# Tuning an antibody against a large polyvalent protein associated domain

The target was a large polyvalent protein associated domain-containing protein, possibly just one domain of it.

Target sequence: MAQAIITKFVNPTATRNPRVKATGWNGSLTITWRDDLGVYGNHRAAAEELIKKFNARAGVEFEIVAGGELPDQSGYAFIVA

Starting antibody Fv, numbered sequentially along each chain: VH: QVQLQQSGTELKKPGASVKISCKATGYTITDYSMEWIKQRPGHGLEWIGEISLRHNYINYNENFKGKATFTANTSSNTVYMQLSSLTSEDSAVYYCARYLFLGGLDYWGQGTLVTVSA VL: DIVMTQSQKFMSTSVGDRVSVTCKASQNVYDVVAWYQEKPGQSPKTLIYSATTRHSGVPDRFTGSASGTDFTLTITNVQSEDLAEYFCQQAFYSPATFGGGTKLEIK

Modelled complex:
Amino acid sequence: MAQAIITKFVNPTATRNPRVKATGWNGSLTITWRDDLGVYGNHRAAAEELIKKFNARAGVEFEIVAGGELPDQSGYAFIVA
Amino acid sequence: QVQLQQSGTELKKPGASVKISCKATGYTITDYSMEWIKQRPGHGLEWIGEISLRHNYINYNENFKGKATFTANTSSNTVYMQLSSLTSEDSAVYYCARYLFLGGLDYWGQGTLVTVSA
Amino acid sequence: DIVMTQSQKFMSTSVGDRVSVTCKASQNVYDVVAWYQEKPGQSPKTLIYSATTRHSGVPDRFTGSASGTDFTLTITNVQSEDLAEYFCQQAFYSPATFGGGTKLEIK
């Protein structure tokens, strides 16, 4: 059974750089925006980090198998299996 | 109906600065990122950087940090790029273009020719 | 920076032919590749994004394909108005980088 991860941009603040928040079935995390990646690259990196955390905790090998832009263009959805 | 209208041709002396405008119609500049592209004959296309008013985010190509500065005026729906300390290497056509979230540019301005000569 | 290589700088073809413009990325760019058409005297127009997705209003005779780091723009039933320079661009990494361009001549 496949699961989904949603990624969204998090605006910078006076004290924090731009970020991407990845939210999945068992939690979320936020990564700092990487200036060496484009927009999709940053969103994918955030999803990959969340999957890495889940895999390590649960002893499994989930990976991204599909993805797409959210209908309102606010971020991405990644399908994980 | 989306249109990006750039300011006209600029003739400048070395050491001067120039500010290019990119006025958007058919959408609101806070909804999409705007990118800037440099085109020189024989040198192809170079990505200068991007500004996202939606996300309060600007990213410059390292080669253009200190050279290019992006600003915007939301009330006039216009994005600007200023080039400082002009040299002959800055002589080019400059495009603004709207970022398509899936990894491309969907609408381009008509281009602004900047010529720097002594 | 990611290098996008268009090994053919010039190509010549005839109306009705099939032609393929190629572009190779120096490393995996996750198919975040666009193709642009620049006709003489005009600003660039977007043909393809995400390696294979045709932009709105682009005729279906323009097709993008990908295999690993190799990207191809194929034009079938070439028309005289296809006289242009074609550029690929990757946008997975920053800075986004363009291929050197391929000028297509129509006999």

Every structure and binding effect described here was computed, and none was measured.

## 1. Heavy-chain H55L / light-chain Y93R

We began with two mutations at once. Heavy-chain His55, in CDR-H2, rested on the target's Phe9 and hydrogen-bonded to Asn11, while light-chain Tyr93, in CDR-L3, lay against Leu37.

The candidate ranked far below the starting design, and no reliable complex emerged. Leucine cannot make histidine's hydrogen bond, and arginine may be a poor neighbour for leucine, but either mutation could have been responsible.

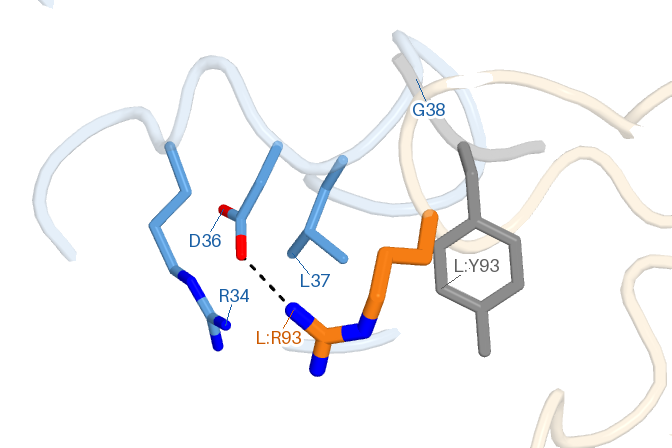
Light-chain Y93R near the target's Asp36, Leu37 and Gly38, with the old side chain gray, the new one orange and target residues blue. Dashes in these pictures mark polar contacts in a single prediction; the description keeps to bonds found in a majority of the models.

## 2. Light-chain F92L

Next door in CDR-L3, Phe92 became leucine. Its ring had nestled among the target's Leu37, Tyr40, Gly41 and Arg44, with its backbone bonded to that of Gly38.

Predicted binding was sharply reduced, and the antibody's placement became uncertain. Glycine leaves an open patch on a helix, which a broad, flat ring probably covered better than leucine could.

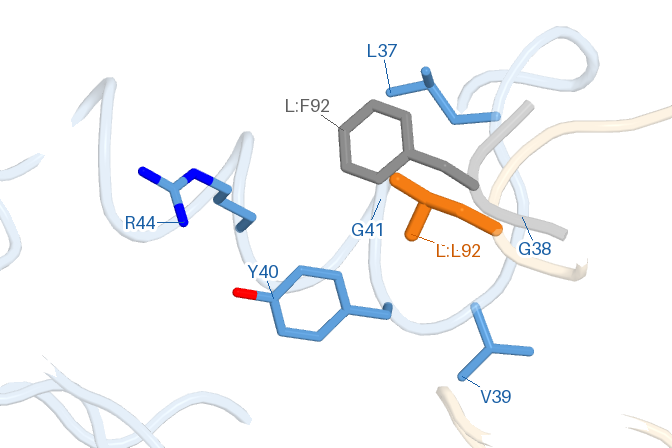
Light-chain F92L, overlaid on the earlier pose, beside the target's Leu37, Tyr40, Gly41 and Arg44.

## 3. Heavy-chain Y57V

Back in CDR-H2, valine replaced Tyr57, which had leaned on the target's Phe9 and Trp33.

The predicted effect was strongly negative. There was no trustworthy pose to inspect, but valine was presumably too short to span those aromatic neighbours.

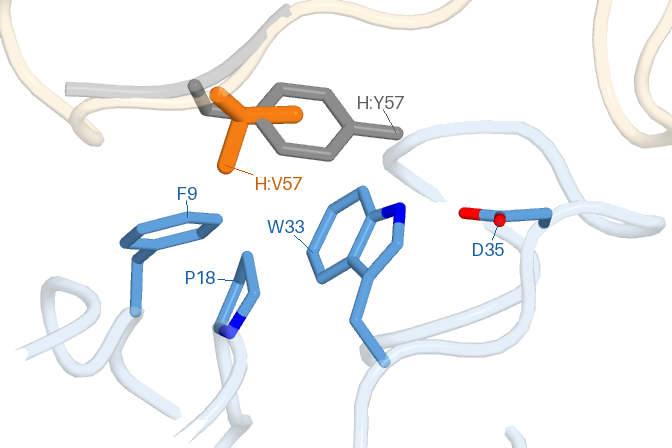
Heavy-chain Y57V, overlaid on the earlier pose, near the target's Phe9 and Trp33.

## 4. Heavy-chain H55F / light-chain Y30R

Here phenylalanine took the place of heavy-chain His55, the partner of Phe9 and Asn11. Arginine replaced light-chain Tyr30, which reached from CDR-L1 to the target's Arg44.

This pair was predicted to be harmful, and left the binding mode unresolved. Phenylalanine kept a ring without its polar atoms, while the new arginine may have been repelled by Arg44. We could not separate the two effects.

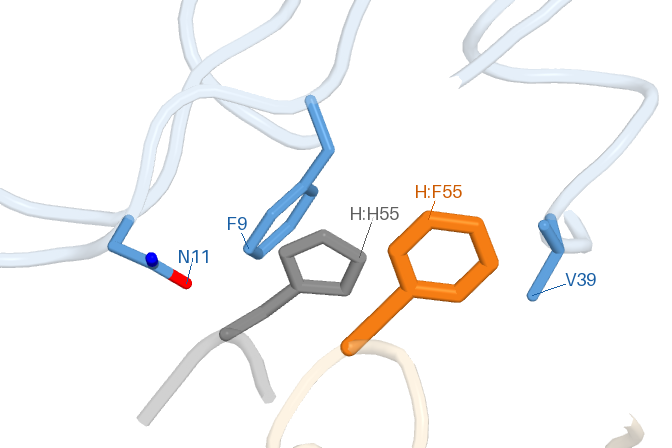
Heavy-chain H55F near the target's Phe9 and Asn11.

## 5. Light-chain Y30I

This candidate changed only Tyr30, trading the ring that lay against the target's Arg44 for isoleucine.

It ranked much lower than the running best, with no dependable docking. An aromatic face can attract arginine's flat, positive end, so greasy bulk alone was probably an inadequate substitute.

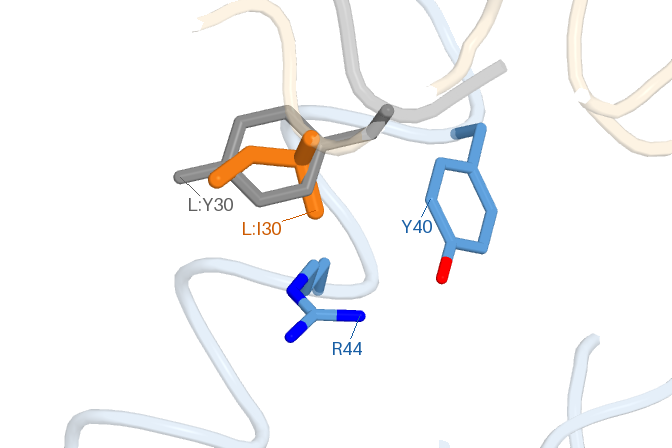
Light-chain Y30I near the target's Tyr40 and Arg44.

## 6. Heavy-chain L102E

Now to CDR-H3, where Leu102 sat against Glu69, on a strand of the target. The mutation put a glutamate there.

Predicted binding was reduced. The model settled on no clear arrangement, though repulsion between neighbouring negative charges was a likely cause.

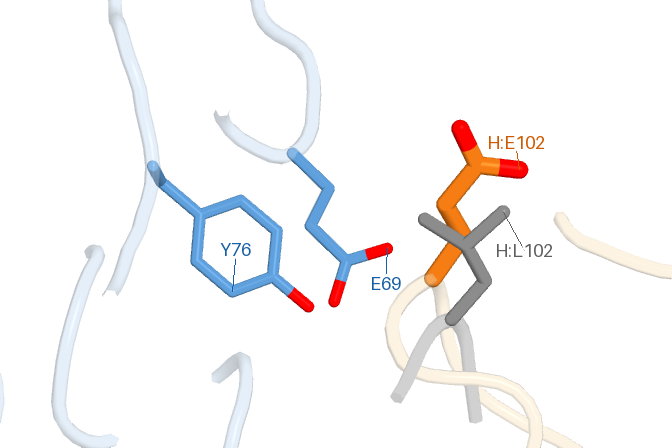
Heavy-chain L102E near the target's Glu69 and Tyr76.

## 7. Heavy-chain E50W / light-chain F92H

Heavy-chain Glu50, in CDR-H2, only grazed the target's Val39, and it became tryptophan. Light-chain Phe92, the ring among Leu37, Tyr40, Gly41 and Arg44, became histidine.

Together they were predicted to be very harmful, and no convincing complex formed. Tryptophan may have crowded the interface, or the smaller, more polar histidine may have filled phenylalanine's place poorly.

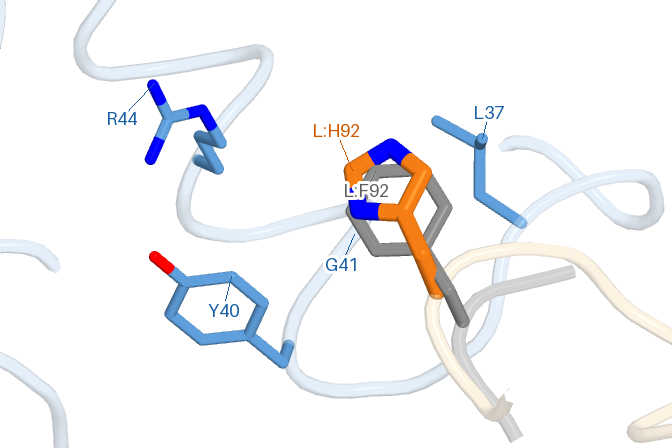
Light-chain F92H beside the target's Leu37, Tyr40, Gly41 and Arg44.

## 8. Heavy-chain H55V

This time His55 changed alone, to valine, testing its contact with the target's Phe9 and its hydrogen bond to Asn11.

The candidate ranked lower, and its pose was unreliable. Like leucine and phenylalanine before it, valine had no polar group for Asn11, which suggested that the hydrogen bond mattered.

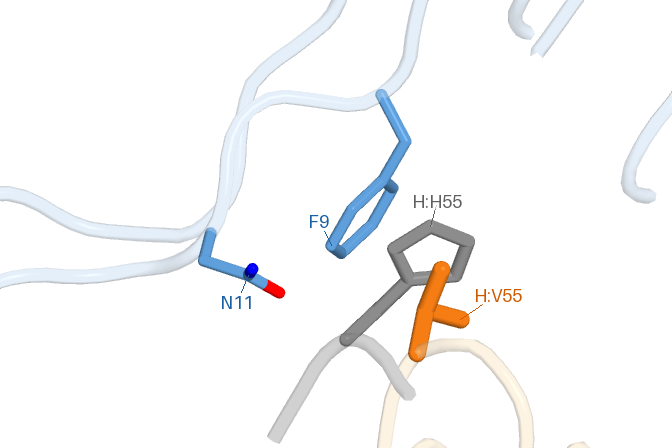
Heavy-chain H55V near the target's Phe9 and Asn11.

## 9. Heavy-chain Y57I

Isoleucine, one carbon larger than valine, was tried in place of Tyr57 against the target's Phe9 and Trp33.

Predicted binding was greatly reduced, without a credible pose. Both branched side chains had now fared alike, hinting that this spot needed a ring's reach and flatness.

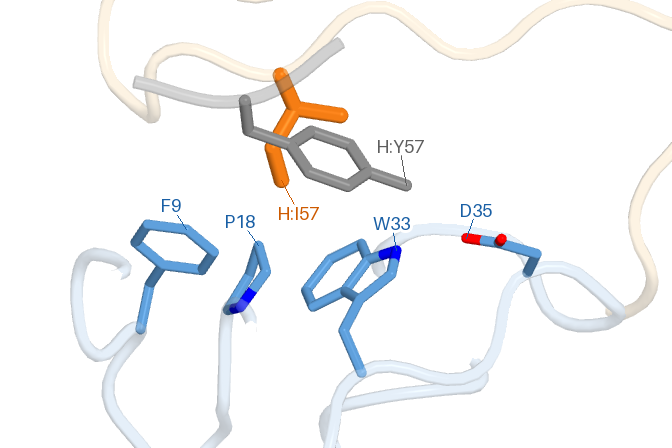
Heavy-chain Y57I near the target's Phe9 and Trp33.

## 10. Light-chain Y93L

Tyr93 had covered Leu37, in a loop of the target. This candidate offered leucine in its place.

The mutation was predicted to be highly harmful, and the complex was poorly defined. Leucine against leucine sounds reasonable, so the contacts did not explain this well. Perhaps tyrosine also supported the shape of CDR-L3.

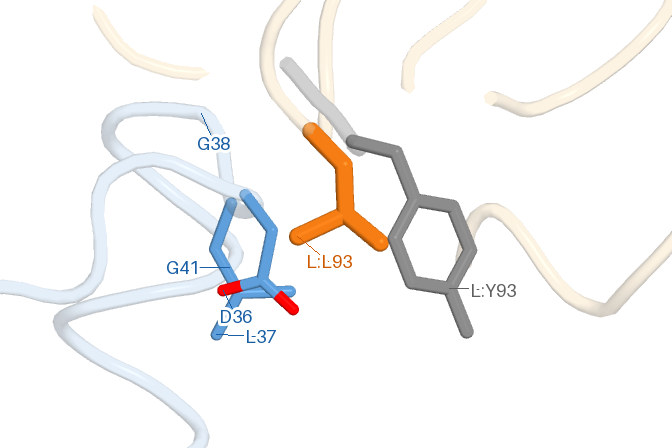
Light-chain Y93L, overlaid on the earlier pose, near the target's Asp36, Leu37 and Gly38.

## 11. Heavy-chain Y57I / light-chain Y30G

Two tyrosines changed together. Heavy-chain Tyr57, beside the target's Phe9 and Trp33, became isoleucine, and light-chain Tyr30, beside Arg44, became glycine.

The pair ranked far lower and gave no firm placement. Y57I had already done as much alone, so we learned little about glycine.

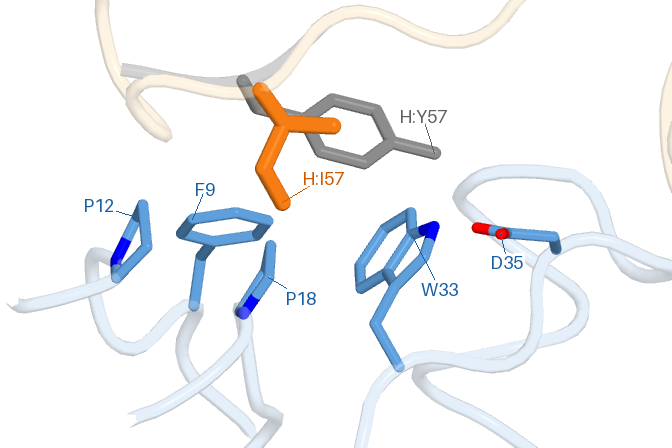
Heavy-chain Y57I, overlaid on the earlier pose, near the target's Phe9, Pro12 and Trp33.

## 12. Heavy-chain N56R

Between His55 and Tyr57 sat Asn56, which just brushed the target's Pro12. It became arginine.

Predicted binding was improved, and this candidate became the running best. Arg56 made only glancing contact with Asn11 and Pro12, too little to explain the gain.

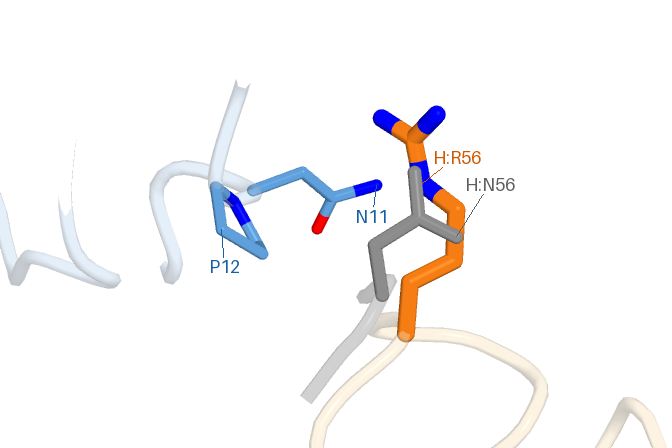
Heavy-chain N56R near the target's Asn11 and Pro12.

## 13. Heavy-chain L102R

With N56R in place, Leu102 was only lightly touching the target's Glu69 and Tyr76. Here it changed to arginine.

The predicted effect was positive, and the mutation was carried forward. Arg102 lay against Glu69, forming a salt bridge and a backbone hydrogen bond. Recall that glutamate here had ranked lower, so complementary charge plausibly explained both results. The gain came although heavy-chain Tyr32 lost its hydrogen bond to Gln73, and heavy-chain Tyr57 its contact with Trp33.

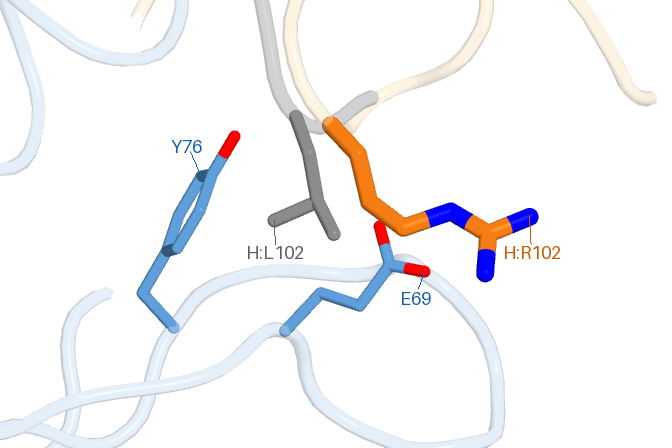
Heavy-chain L102R near the target's Glu69 and Tyr76.

## 14. Heavy-chain Y32W

In CDR-H1, Tyr32 now simply rested on the target's Gln73. Tryptophan offered a larger ring.

Predicted binding was essentially unchanged, so the running best kept its tyrosine. Trp32 rested on Gln73 too, and its extra surface apparently found nothing more to hold.

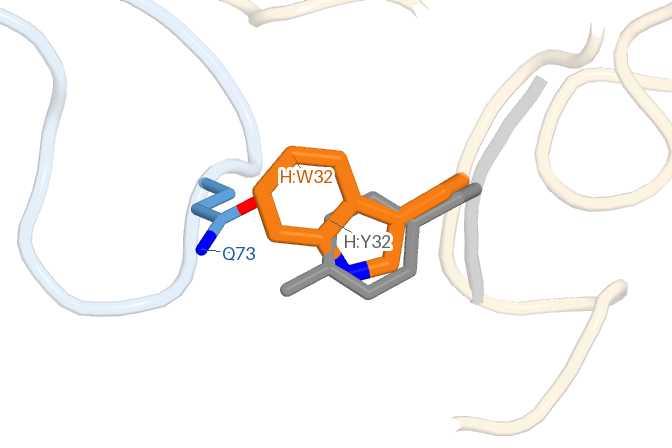
Heavy-chain Y32W beside the target's Gln73.

## 15. Heavy-chain Y99E / light-chain S94N

Heavy-chain Tyr99, in CDR-H3, pressed on the target's Val39 and became glutamate. Light-chain Ser94, in CDR-L3, became asparagine. It had touched Asp36 and Leu37 and shared a backbone hydrogen bond with Asp36.

The candidate ranked higher and took over as the running best. Glu99 hardly reached Val39. Asn94 kept the Asp36 backbone bond and added hydrogen bonds to the backbone of Asp35 and Leu37, a natural job for an amide facing a loop. Elsewhere, heavy-chain Arg54 and Asn59 gained bonds to the backbone of Gln73 and Asp35, respectively, and heavy-chain Tyr57 regained Trp33. These bonds may have outweighed the lost packing, but neither mutation was tested alone.

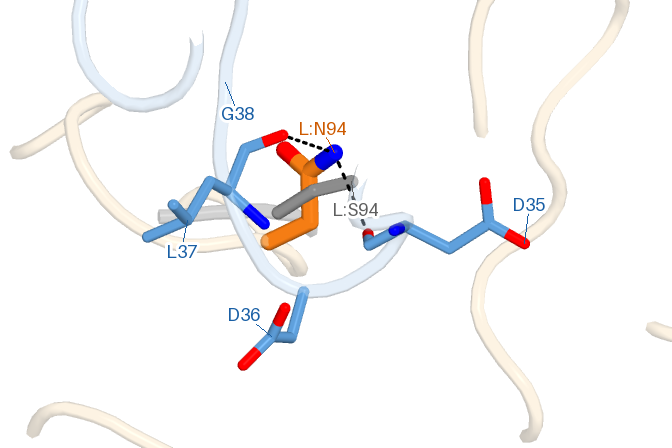
Light-chain S94N beside the target's Asp35, Asp36 and Leu37.

## What this target wanted

The best design overall carried heavy-chain N56R/Y99E/L102R and light-chain S94N. It ranked far above the start, with a confidently predicted interface.

Final sequence: VH: QVQLQQSGTELKKPGASVKISCKATGYTITDYSMEWIKQRPGHGLEWIGEISLRHRYINYNENFKGKATFTANTSSNTVYMQLSSLTSEDSAVYYCARELFRGGLDYWGQGTLVTVSA VL: DIVMTQSQKFMSTSVGDRVSVTCKASQNVYDVVAWYQEKPGQSPKTLIYSATTRHSGVPDRFTGSASGTDFTLTITNVQSEDLAEYFCQQAFYNPATFGGGTKLEIK

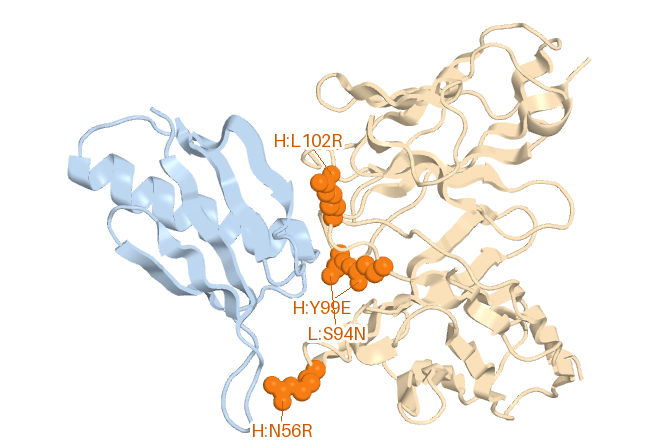
The final complex, with the target pale blue, the binder pale orange and side chains that differ from the start as orange spheres.

The predictions favored keeping the aromatic core: light-chain Phe92 over the helix at Gly41, light-chain Tyr30 on Arg44, light-chain Tyr93 on Leu37, and heavy-chain Tyr57 on Phe9 and Trp33. Heavy-chain His55 supplied a ring for Phe9 and a hydrogen bond for Asn11. Heavy-chain Phe101, against Val39, Glu69 and the Gln73 to Tyr76 stretch, and light-chain Val32, against Tyr40, also contributed contacts, though neither was varied.

Around that core, the predictions favored arginine at heavy-chain 102, facing Glu69, and at heavy-chain 56, beside Asn11. More tentatively, they favored asparagine at light-chain 94 for the Asp35 to Leu37 backbone, together with glutamate at heavy-chain 99. A bigger ring at heavy-chain 32 added nothing. They argued against placing a negative charge near Glu69, removing His55's polar ring, or swapping the core tyrosines and Phe92 for branched aliphatic side chains.